# Fitting a nanobody to the helices of an AraC-type domain

A binder for this site has to satisfy two kinds of surface at once. Greasy and aromatic side chains offer somewhere to bury hydrophobic groups, but glutamines and charged residues crowd around them, so a side chain that suits one spot can be badly matched a few ångströms away.

The target is an HTH araC/xylS-type domain-containing protein from Gammaproteobacteria. Proteins of this family typically regulate transcription by binding DNA. The binder is a nanobody, a single antibody domain that makes most of its contacts through three loops, CDR1 to CDR3. Both chains are numbered sequentially from their first residue.

Target sequence: MNKLTEVLLVELIRMNFGQRDDTALLRALADKHIAKALQLMHDNPAKAWSLDTLASEVGMSRAGFAKRFKQRVEYSMFDYLTQLRLQRAQALLEDTELPLYEIASRVGYASDLAFTRTFKKRLGFTPTAYRKTVREKHAQGR

Starting nanobody: EVQLVESGGGVVQPGGSLRLSCVASRISSSYSYKAWYRQTPGNQRDWLATIDPSGIAFYADSVKGRFTVSRDNAKNTVYLQMNSLRPEDTALYYCRDTFFDYWGQGTLVTVSS

Folding the sequences together gives this model.
Amino acid sequence: MNKLTEVLLVELIRMNFGQRDDTALLRALADKHIAKALQLMHDNPAKAWSLDTLASEVGMSRAGFAKRFKQRVEYSMFDYLTQLRLQRAQALLEDTELPLYEIASRVGYASDLAFTRTFKKRLGFTPTAYRKTVREKHAQGR
Amino acid sequence: EVQLVESGGGVVQPGGSLRLSCVASRISSSYSYKAWYRQTPGNQRDWLATIDPSGIAFYADSVKGRFTVSRDNAKNTVYLQMNSLRPEDTALYYCRDTFFDYWGQGTLVTVSS
Repeated sequence: MNKLTEVLLVELIRMNFGQRDDTALLRALADKHIAKALQLMHDNPAKAWSLDTLASEVGMSRAGFAKRFKQRVEYSMFDYLTQLRLQRAQALLEDTELPLYEIASRVGYASDLAFTRTFKKRLGFTPTAYRKTVREKHAQGR
Repeated sequence: EVQLVESGGGVVQPGGSLRLSCVASRISSSYSYKAWYRQTPGNQRDWLATIDPSGIAFYADSVKGRFTVSRDNAKNTVYLQMNSLRPEDTALYYCRDTFFDYWGQGTLVTVSS
């Protein structure tokens, strides 16, 4: 991982952890296996990542990877990936007119139904409600 | 491990106000999405509001205009300001980290009618 790639990865991960977690972030990035896994997910959030595929990419057993990822990142791999995907989906809902099935596909969900259920389960509101709220705020000058 | 502790519940008259607090541990969740839910006996937890890390908030229709969620990231605290309370708002109120399945113990709000 070159220095420019490391800087970009740090900034993307900081968005997920916030600045108050800088010690945890630095600890996660000091672990080269975990840093590579984070880079792979951020580069391709739509890919069908699993514990098996990420562990294989970084040269670890599935169980060892799952434990170390949670120790270093403080999120499970699945929770981290879900948060990343939903953040990307929110940007698409806000910035584009793409239909839900296209957004779902671009962020890694097999269907707009699966995407909508996960979005609502995690955030409490639907993607459609989010888009409507953001557009109402833009119409009011916010 | 992330811990969430709600406080501020109590007994209030209809039309009254309460402010609930949810303090998160320093570990990992200080900038995550936070949500408020409530539960009455025999029912599932109902979503009320979600606030993102930057302070943008979303509300269920049943509480829009009466409830306001806010956060103070320096204190790792999320608030629920509840105004114009009604007897049907009587419930156990929970704070949740929306990306982890972590819930607080709940704080009881009773609106007597």

On the target, F17, L86, L123, F125 and Y130 supply the greasy surface. Q83, Q87 and Q90 form a polar stripe, E74 and D79 bring negative charge, and K121, R122 and K137 bring positive charge. The starting nanobody sets CDR1 against E74, Y75 and Q90, CDR2 against L123, F125 and Y130, and CDR3 across Q83, K121, R122, Y75 and D79.

Each change in binding below is a prediction, not a measurement, and the structures are computed too. The starting design is the first incumbent.

## S to I at position 30, with Y to L at position 33

In comparison to the incumbent, the binder carrying S to I at position 30 and Y to L at position 33 shows a predicted loss of affinity for the target. The incumbent stays.

Both residues are in CDR1. In the incumbent, S30 only grazes the target's F17, while Y33 hydrogen-bonds to Q90 and packs against Q90 and L123. The mutant's modelled placement is too uncertain to give its new contacts. Leucine can still be buried but cannot hydrogen-bond to Q90, which may be part of the cost; the two mutations were not separated.

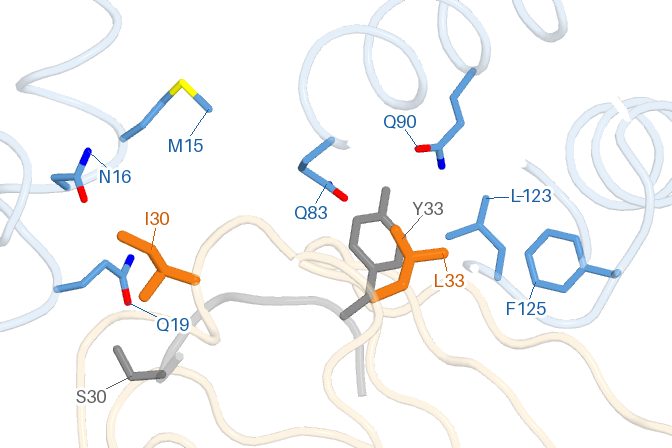
S to I at position 30 and Y to L at position 33, near target residues Q19, Q83, Q90, L123 and F125; old side chains are gray, new ones orange and target residues blue. In every panel, a dashed line is a polar contact in that particular model; the text goes by what most predictions agree on, which may be fewer bonds.

## R to K at position 26

Think of R to K at position 26 as a neutral edit for predicted binding. The incumbent stays.

R26, at the start of CDR1, lies at the margin of the interface, just within reach of the target's D21. K26 has no steady contact there, though I56 in CDR2 now packs on K137. The swap preserves the positive charge, and so little rested on this side chain that a neutral result is unsurprising.

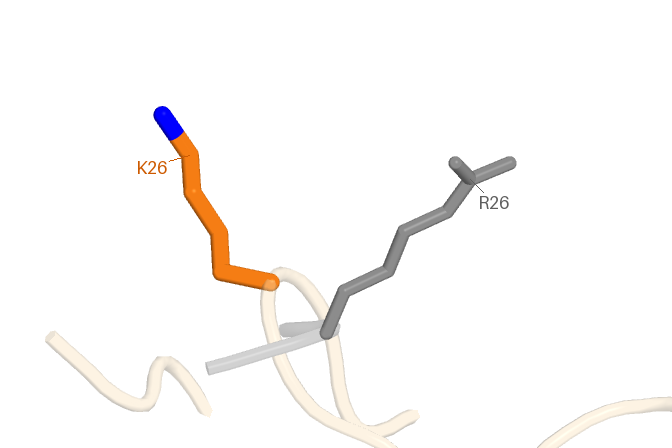
R to K at position 26, with no target residue close enough to be drawn.

## S to I at position 28

With S to I at position 28 modelled, the verdict is detrimental to predicted binding. The incumbent stays.

S28 in CDR1 uses its backbone to hydrogen-bond to the target's Y75. The mutant has no reliably modelled placement, so the fate of that bond is unknown. One plausible reason is that a bulkier, greasy side chain is poorly matched to the charged surroundings, which include E74, R20 and D21.

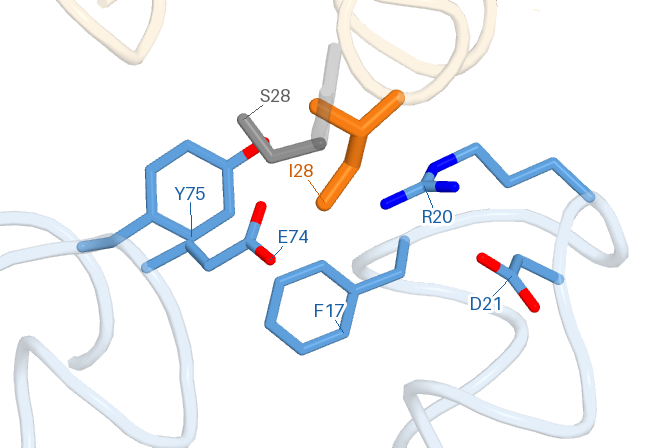
S to I at position 28, near target residues F17, R20, D21, E74 and Y75.

## R to H at position 96

For R to H at position 96, the predicted effect is unfavorable for binding. The incumbent stays.

R96 sits in CDR3, where its side chain hydrogen-bonds to the backbone of the target's K121. Histidine is shorter, so it may fail to reach that partner. The mutant's pose is too uncertain to confirm this.

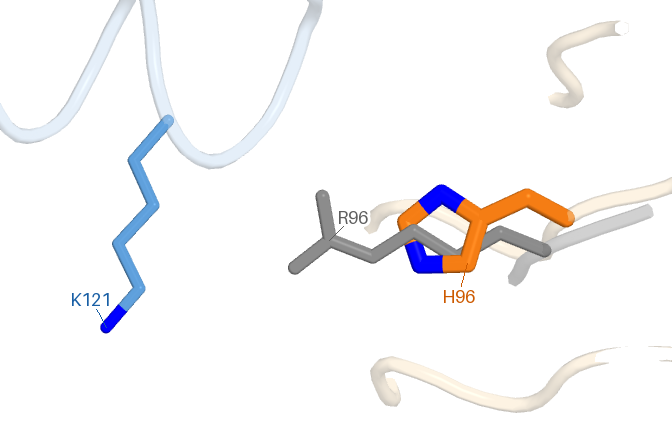
R to H at position 96, near target residue K121.

## S to D at position 30, with F to Q at position 58

In comparison to the incumbent, the binder carrying S to D at position 30 and F to Q at position 58 shows a predicted loss of affinity for the target. The incumbent stays.

S30 again contributes only a glancing touch on F17. F58, at the end of CDR2, does more, packing on the target's F125, Y130 and T133. Glutamine is polar and would be a weaker partner for those aromatic rings, a likely but unproven reason. The model gives no dependable contacts for the mutant, and the two mutations came together.

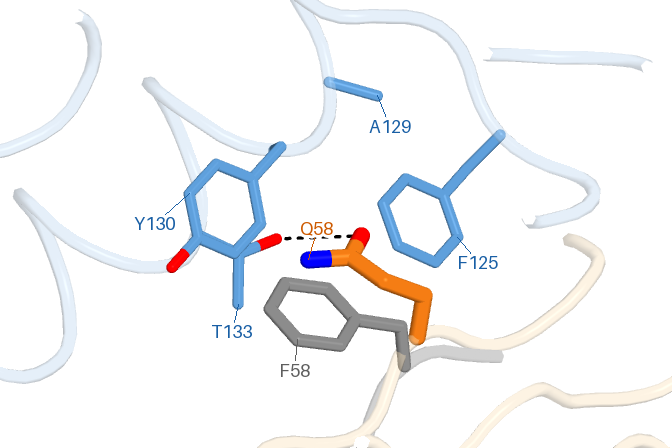
F to Q at position 58, near target residues F125, A129, Y130 and T133.

## F to L at position 100

Think of F to L at position 100 as an upgrade to predicted binding. This mutant becomes the incumbent.

F100 in CDR3 packs on the target's Y75 and D79. L100 keeps Y75 and gives up D79, perhaps a small price, since a greasy ring gains little from an acidic neighbor. Elsewhere, V2 now packs on E74, I27 on A24, and D97 hydrogen-bonds to Y75, while W47 loses its packing on F125.

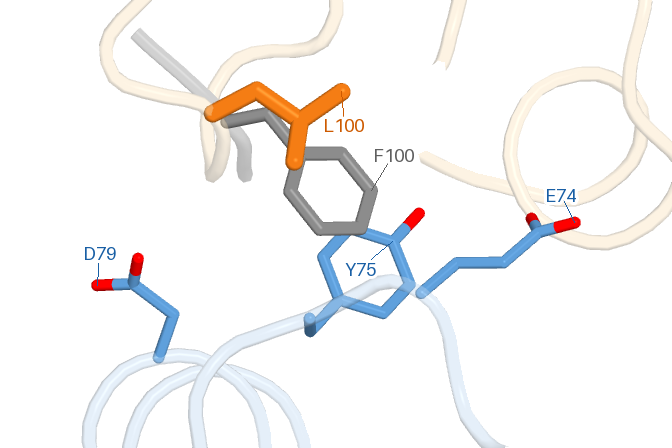
F to L at position 100, near target residues E74, Y75 and D79.

## L to R at position 100

With L to R at position 100 modelled, the verdict is strongly beneficial to predicted binding. This mutant becomes the incumbent.

R100 still packs on the target's Y75, and its side chain adds a hydrogen bond to the backbone of E74. A positive, polar group probably suits this acidic corner better than a greasy one. W47 regains F125, the R96 side chain regains the K121 backbone, and the backbone of F99 again bonds to R122. The contacts that V2, I27 and D97 had gained with leucine disappear.

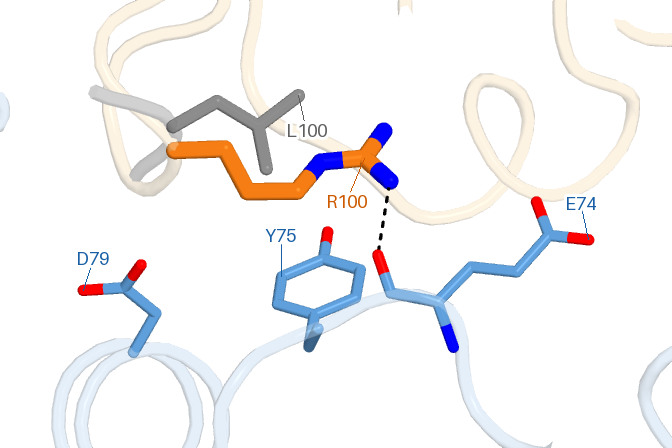
L to R at position 100, near target residues E74, Y75 and D79.

## S to W at position 32

For S to W at position 32, the predicted effect is unfavorable for binding. The incumbent stays.

S32 in CDR1 makes only slight contact with the target's Y75 and Q83. W32 packs on Q83, Q87 and Q90, yet the whole pose shifts. Y33 loses its packing on Q83 and Q87, and T98 loses its side-chain hydrogen bond to the backbone of R122. The large tryptophan seems to win its contacts at its neighbors' expense.

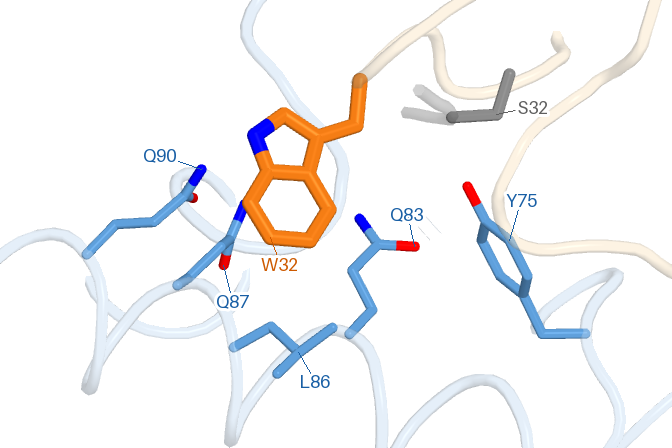
S to W at position 32, near target residues Y75, Q83, L86, Q87 and Q90.

## R to K at position 100

In comparison to the incumbent, the binder carrying R to K at position 100 shows a large predicted loss of affinity for the target. The incumbent stays.

K100 packs on the target's Y75 and forms a salt bridge with E74, but the hydrogen bond to the E74 backbone is gone. Positive charge alone therefore appears insufficient here; arginine's additional hydrogen-bonding capacity may be what matters.

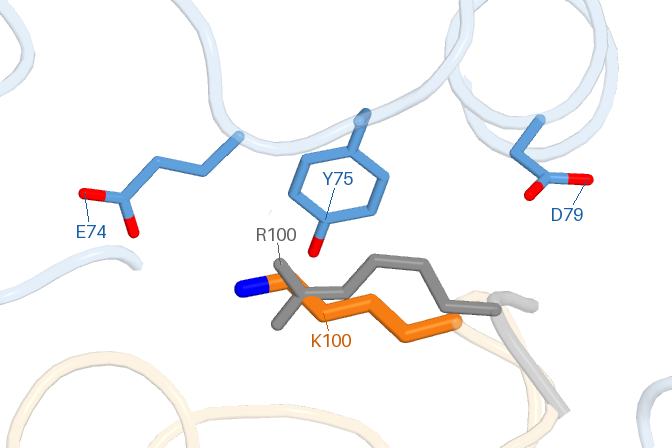
R to K at position 100, near target residues E74, Y75 and D79.

## S to V at position 28, with F to K at position 99

Think of S to V at position 28 together with F to K at position 99 as a downgrade to predicted binding. The incumbent stays.

S28 now hydrogen-bonds to and packs on the target's E74; V28 merely skims R20. F99, in CDR3, is buried among T82, Q83, L86, R122 and L123, and its backbone bonds to R122. K99 keeps none of that, retaining only a backbone hydrogen bond to Y75, and the pose shifts. A charged lysine is a poor substitute for a buried aromatic ring, though the pair cannot be untangled.

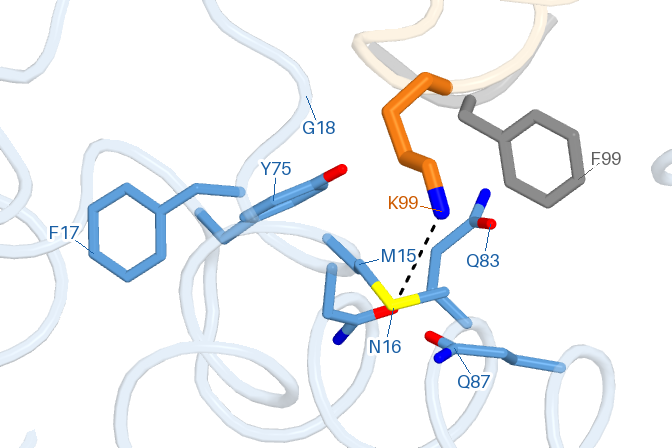
F to K at position 99, with the old binder laid onto the new pose, near target residues F17, Y75, Q83 and Q87.

## Y to N at position 31, with A to G at position 57

With Y to N at position 31 and A to G at position 57 modelled together, the verdict is beneficial to predicted binding. This double mutant becomes the incumbent.

In CDR1, N31 does what Y31 did: it packs on the target's F17, and its backbone hydrogen-bonds to Y75 and Q83. In CDR2, A57 barely met K137, whereas the backbone of G57 hydrogen-bonds to it. Against that, R26 loses a salt bridge with E74 and S28 a hydrogen bond to it. The new K137 bond may help, but the gain cannot be assigned to either mutation.

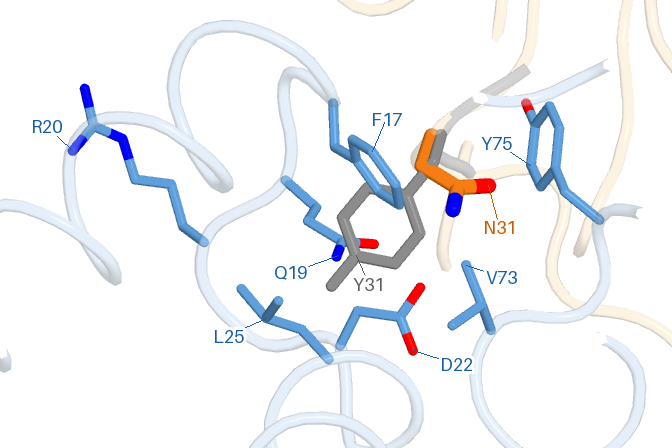
Y to N at position 31, near target residues F17, Q19, R20, L25 and Y75.

## R to N at position 100

For R to N at position 100, the predicted effect is strongly unfavorable for binding. The incumbent stays.

R100 now both hydrogen-bonds to the E74 backbone and forms a salt bridge with E74. N100 keeps only the packing on Y75. Asparagine is shorter and uncharged, which probably accounts for much of the drop. The backbone bonds from S28 to E74 and from N31 to Y75 and Q83 vanish as well.

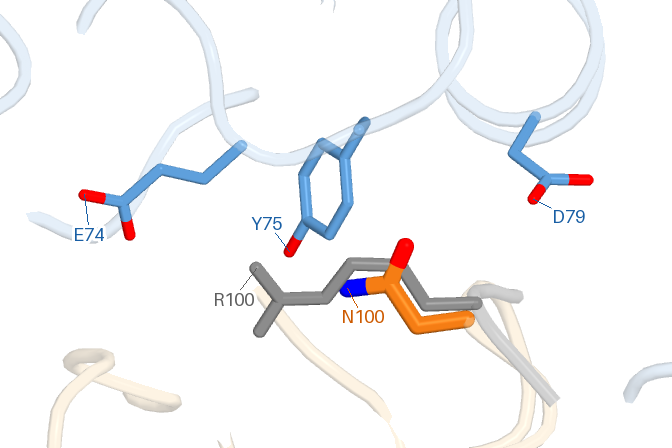
R to N at position 100, near target residues E74, Y75 and D79.

## P to V at position 53

In comparison to the incumbent, the binder carrying P to V at position 53 shows a large predicted loss of affinity for the target. The incumbent stays.

P53 in CDR2 has only faint contact with the target's Q83 and Q87, and V53 actually packs on G18. The contacts do not explain so large a drop.

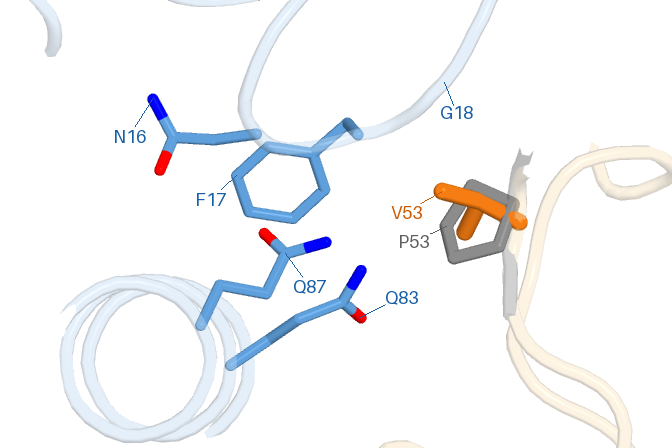
P to V at position 53, near target residues N16, F17, G18, Q83 and Q87.

## R to S at position 100

Think of R to S at position 100 as a major downgrade to predicted binding. The incumbent stays.

S100 touches Y75 but has neither the hydrogen bond to the E74 backbone nor the salt bridge. Like asparagine, serine is small and uncharged, so it likely cannot replace arginine here. The pose shifts, and S28 and N31 lose their backbone bonds to E74, Y75 and Q83.

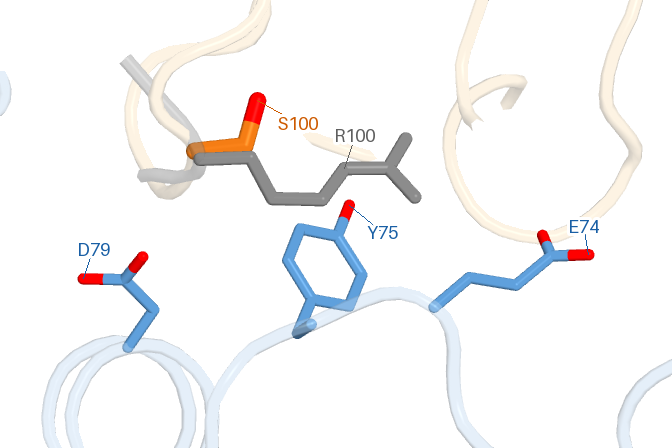
R to S at position 100, near target residues E74, Y75 and D79.

## F to L at position 58

With F to L at position 58 modelled, the verdict is inconsequential for predicted binding. The incumbent stays.

F58 packs on the target's F125 and Y130; L58 does the same and adds T133. Both side chains are greasy, which may be what this patch chiefly asks for. S30 and N31 pick up contacts with N16, Q19 and Q87, while R96 loses its bond to the K121 backbone.

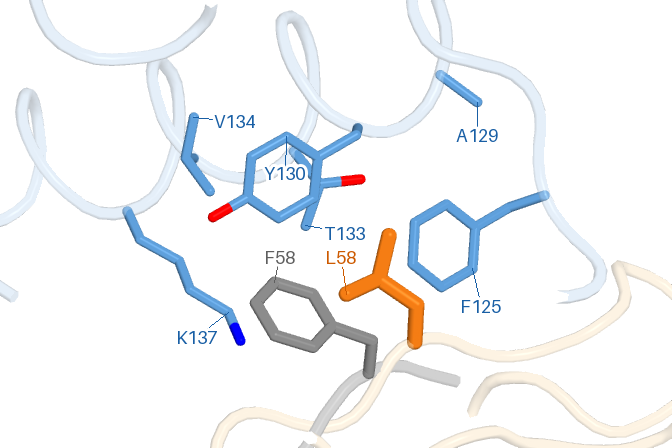
F to L at position 58, near target residues F125, Y130, T133, V134 and K137.

## F to W at position 99

For F to W at position 99, the predicted effect is unfavorable for binding. The incumbent stays.

W99 still packs on the target's Q83, L86 and L123 and keeps its backbone bond to R122, but it trades packing on T82 and R122 for Q87. The pose shifts, and S28 and N31 lose backbone bonds to E74, Y75 and Q83. Tryptophan may simply be too large for the space phenylalanine fills.

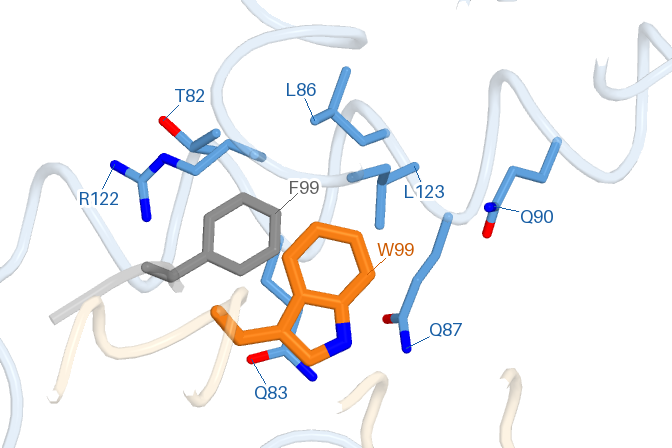
F to W at position 99, near target residues Q83, L86, Q87, R122 and L123.

## S to N at position 30, with R to K at position 100

In comparison to the incumbent, the binder carrying S to N at position 30 and R to K at position 100 shows a large predicted loss of affinity for the target. The incumbent stays.

N30 finds no steady contact. K100 keeps the salt bridge with E74 and the packing on Y75 but again lacks the hydrogen bond to the E74 backbone, the likelier source of the loss. The pose also shifts, and N31 gives up F17 and its bond to Y75.

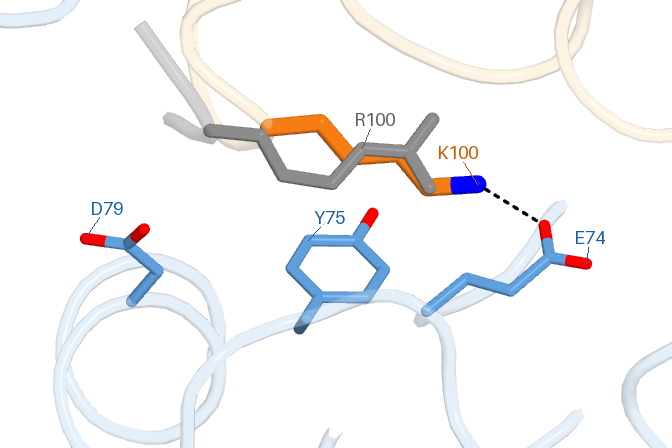
R to K at position 100, near target residues E74, Y75 and D79.

## The final design

The best design overall carries N31, G57 and R100, and is predicted to bind far better than the starting nanobody.

Final nanobody: EVQLVESGGGVVQPGGSLRLSCVASRISSSNSYKAWYRQTPGNQRDWLATIDPSGIGFYADSVKGRFTVSRDNAKNTVYLQMNSLRPEDTALYYCRDTFRDYWGQGTLVTVSS

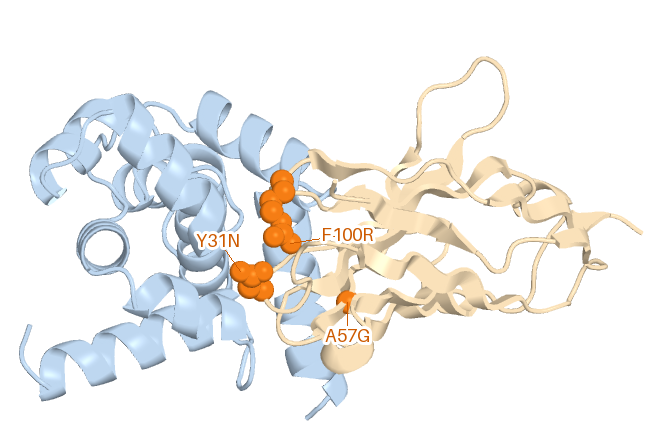
The whole final complex, with the target pale blue, the binder pale orange and the side chains that differ from the start shown as orange spheres.

## What this target wants from a binder

The predictions favor arginine at position 100 most clearly. Beside E74 and Y75 it combines positive charge, packing and a hydrogen bond to the target's backbone. Lysine retains the charge and still falls far short, as do asparagine and serine; leucine improves on phenylalanine but trails arginine.

Position 99 favors phenylalanine, buried between Q83, L86 and L123. Tryptophan is predicted to be worse, and so is lysine, though lysine was tried only alongside a change at position 28. Position 58 wants a greasy side chain against F125 and Y130: phenylalanine and leucine are about equal, while glutamine fared worse in a pair.

In CDR1, tyrosine at position 33 can both pack and hydrogen-bond along the glutamine stripe; its leucine test was also paired. Small residues look preferable at positions 28 and 32, where isoleucine and tryptophan respectively are predicted to cost affinity. Asparagine at 31 and glycine at 57 are favored as a pair, with their separate shares unknown.

Arginine at position 96 is predicted to beat histidine, although its bond to K121 can vanish without an evident penalty. Proline at position 53 is worth keeping even though its contacts do not say why. Position 26 accepts arginine or lysine. W47, T50 and T98 also touch the target, but they were never varied, so their importance remains open.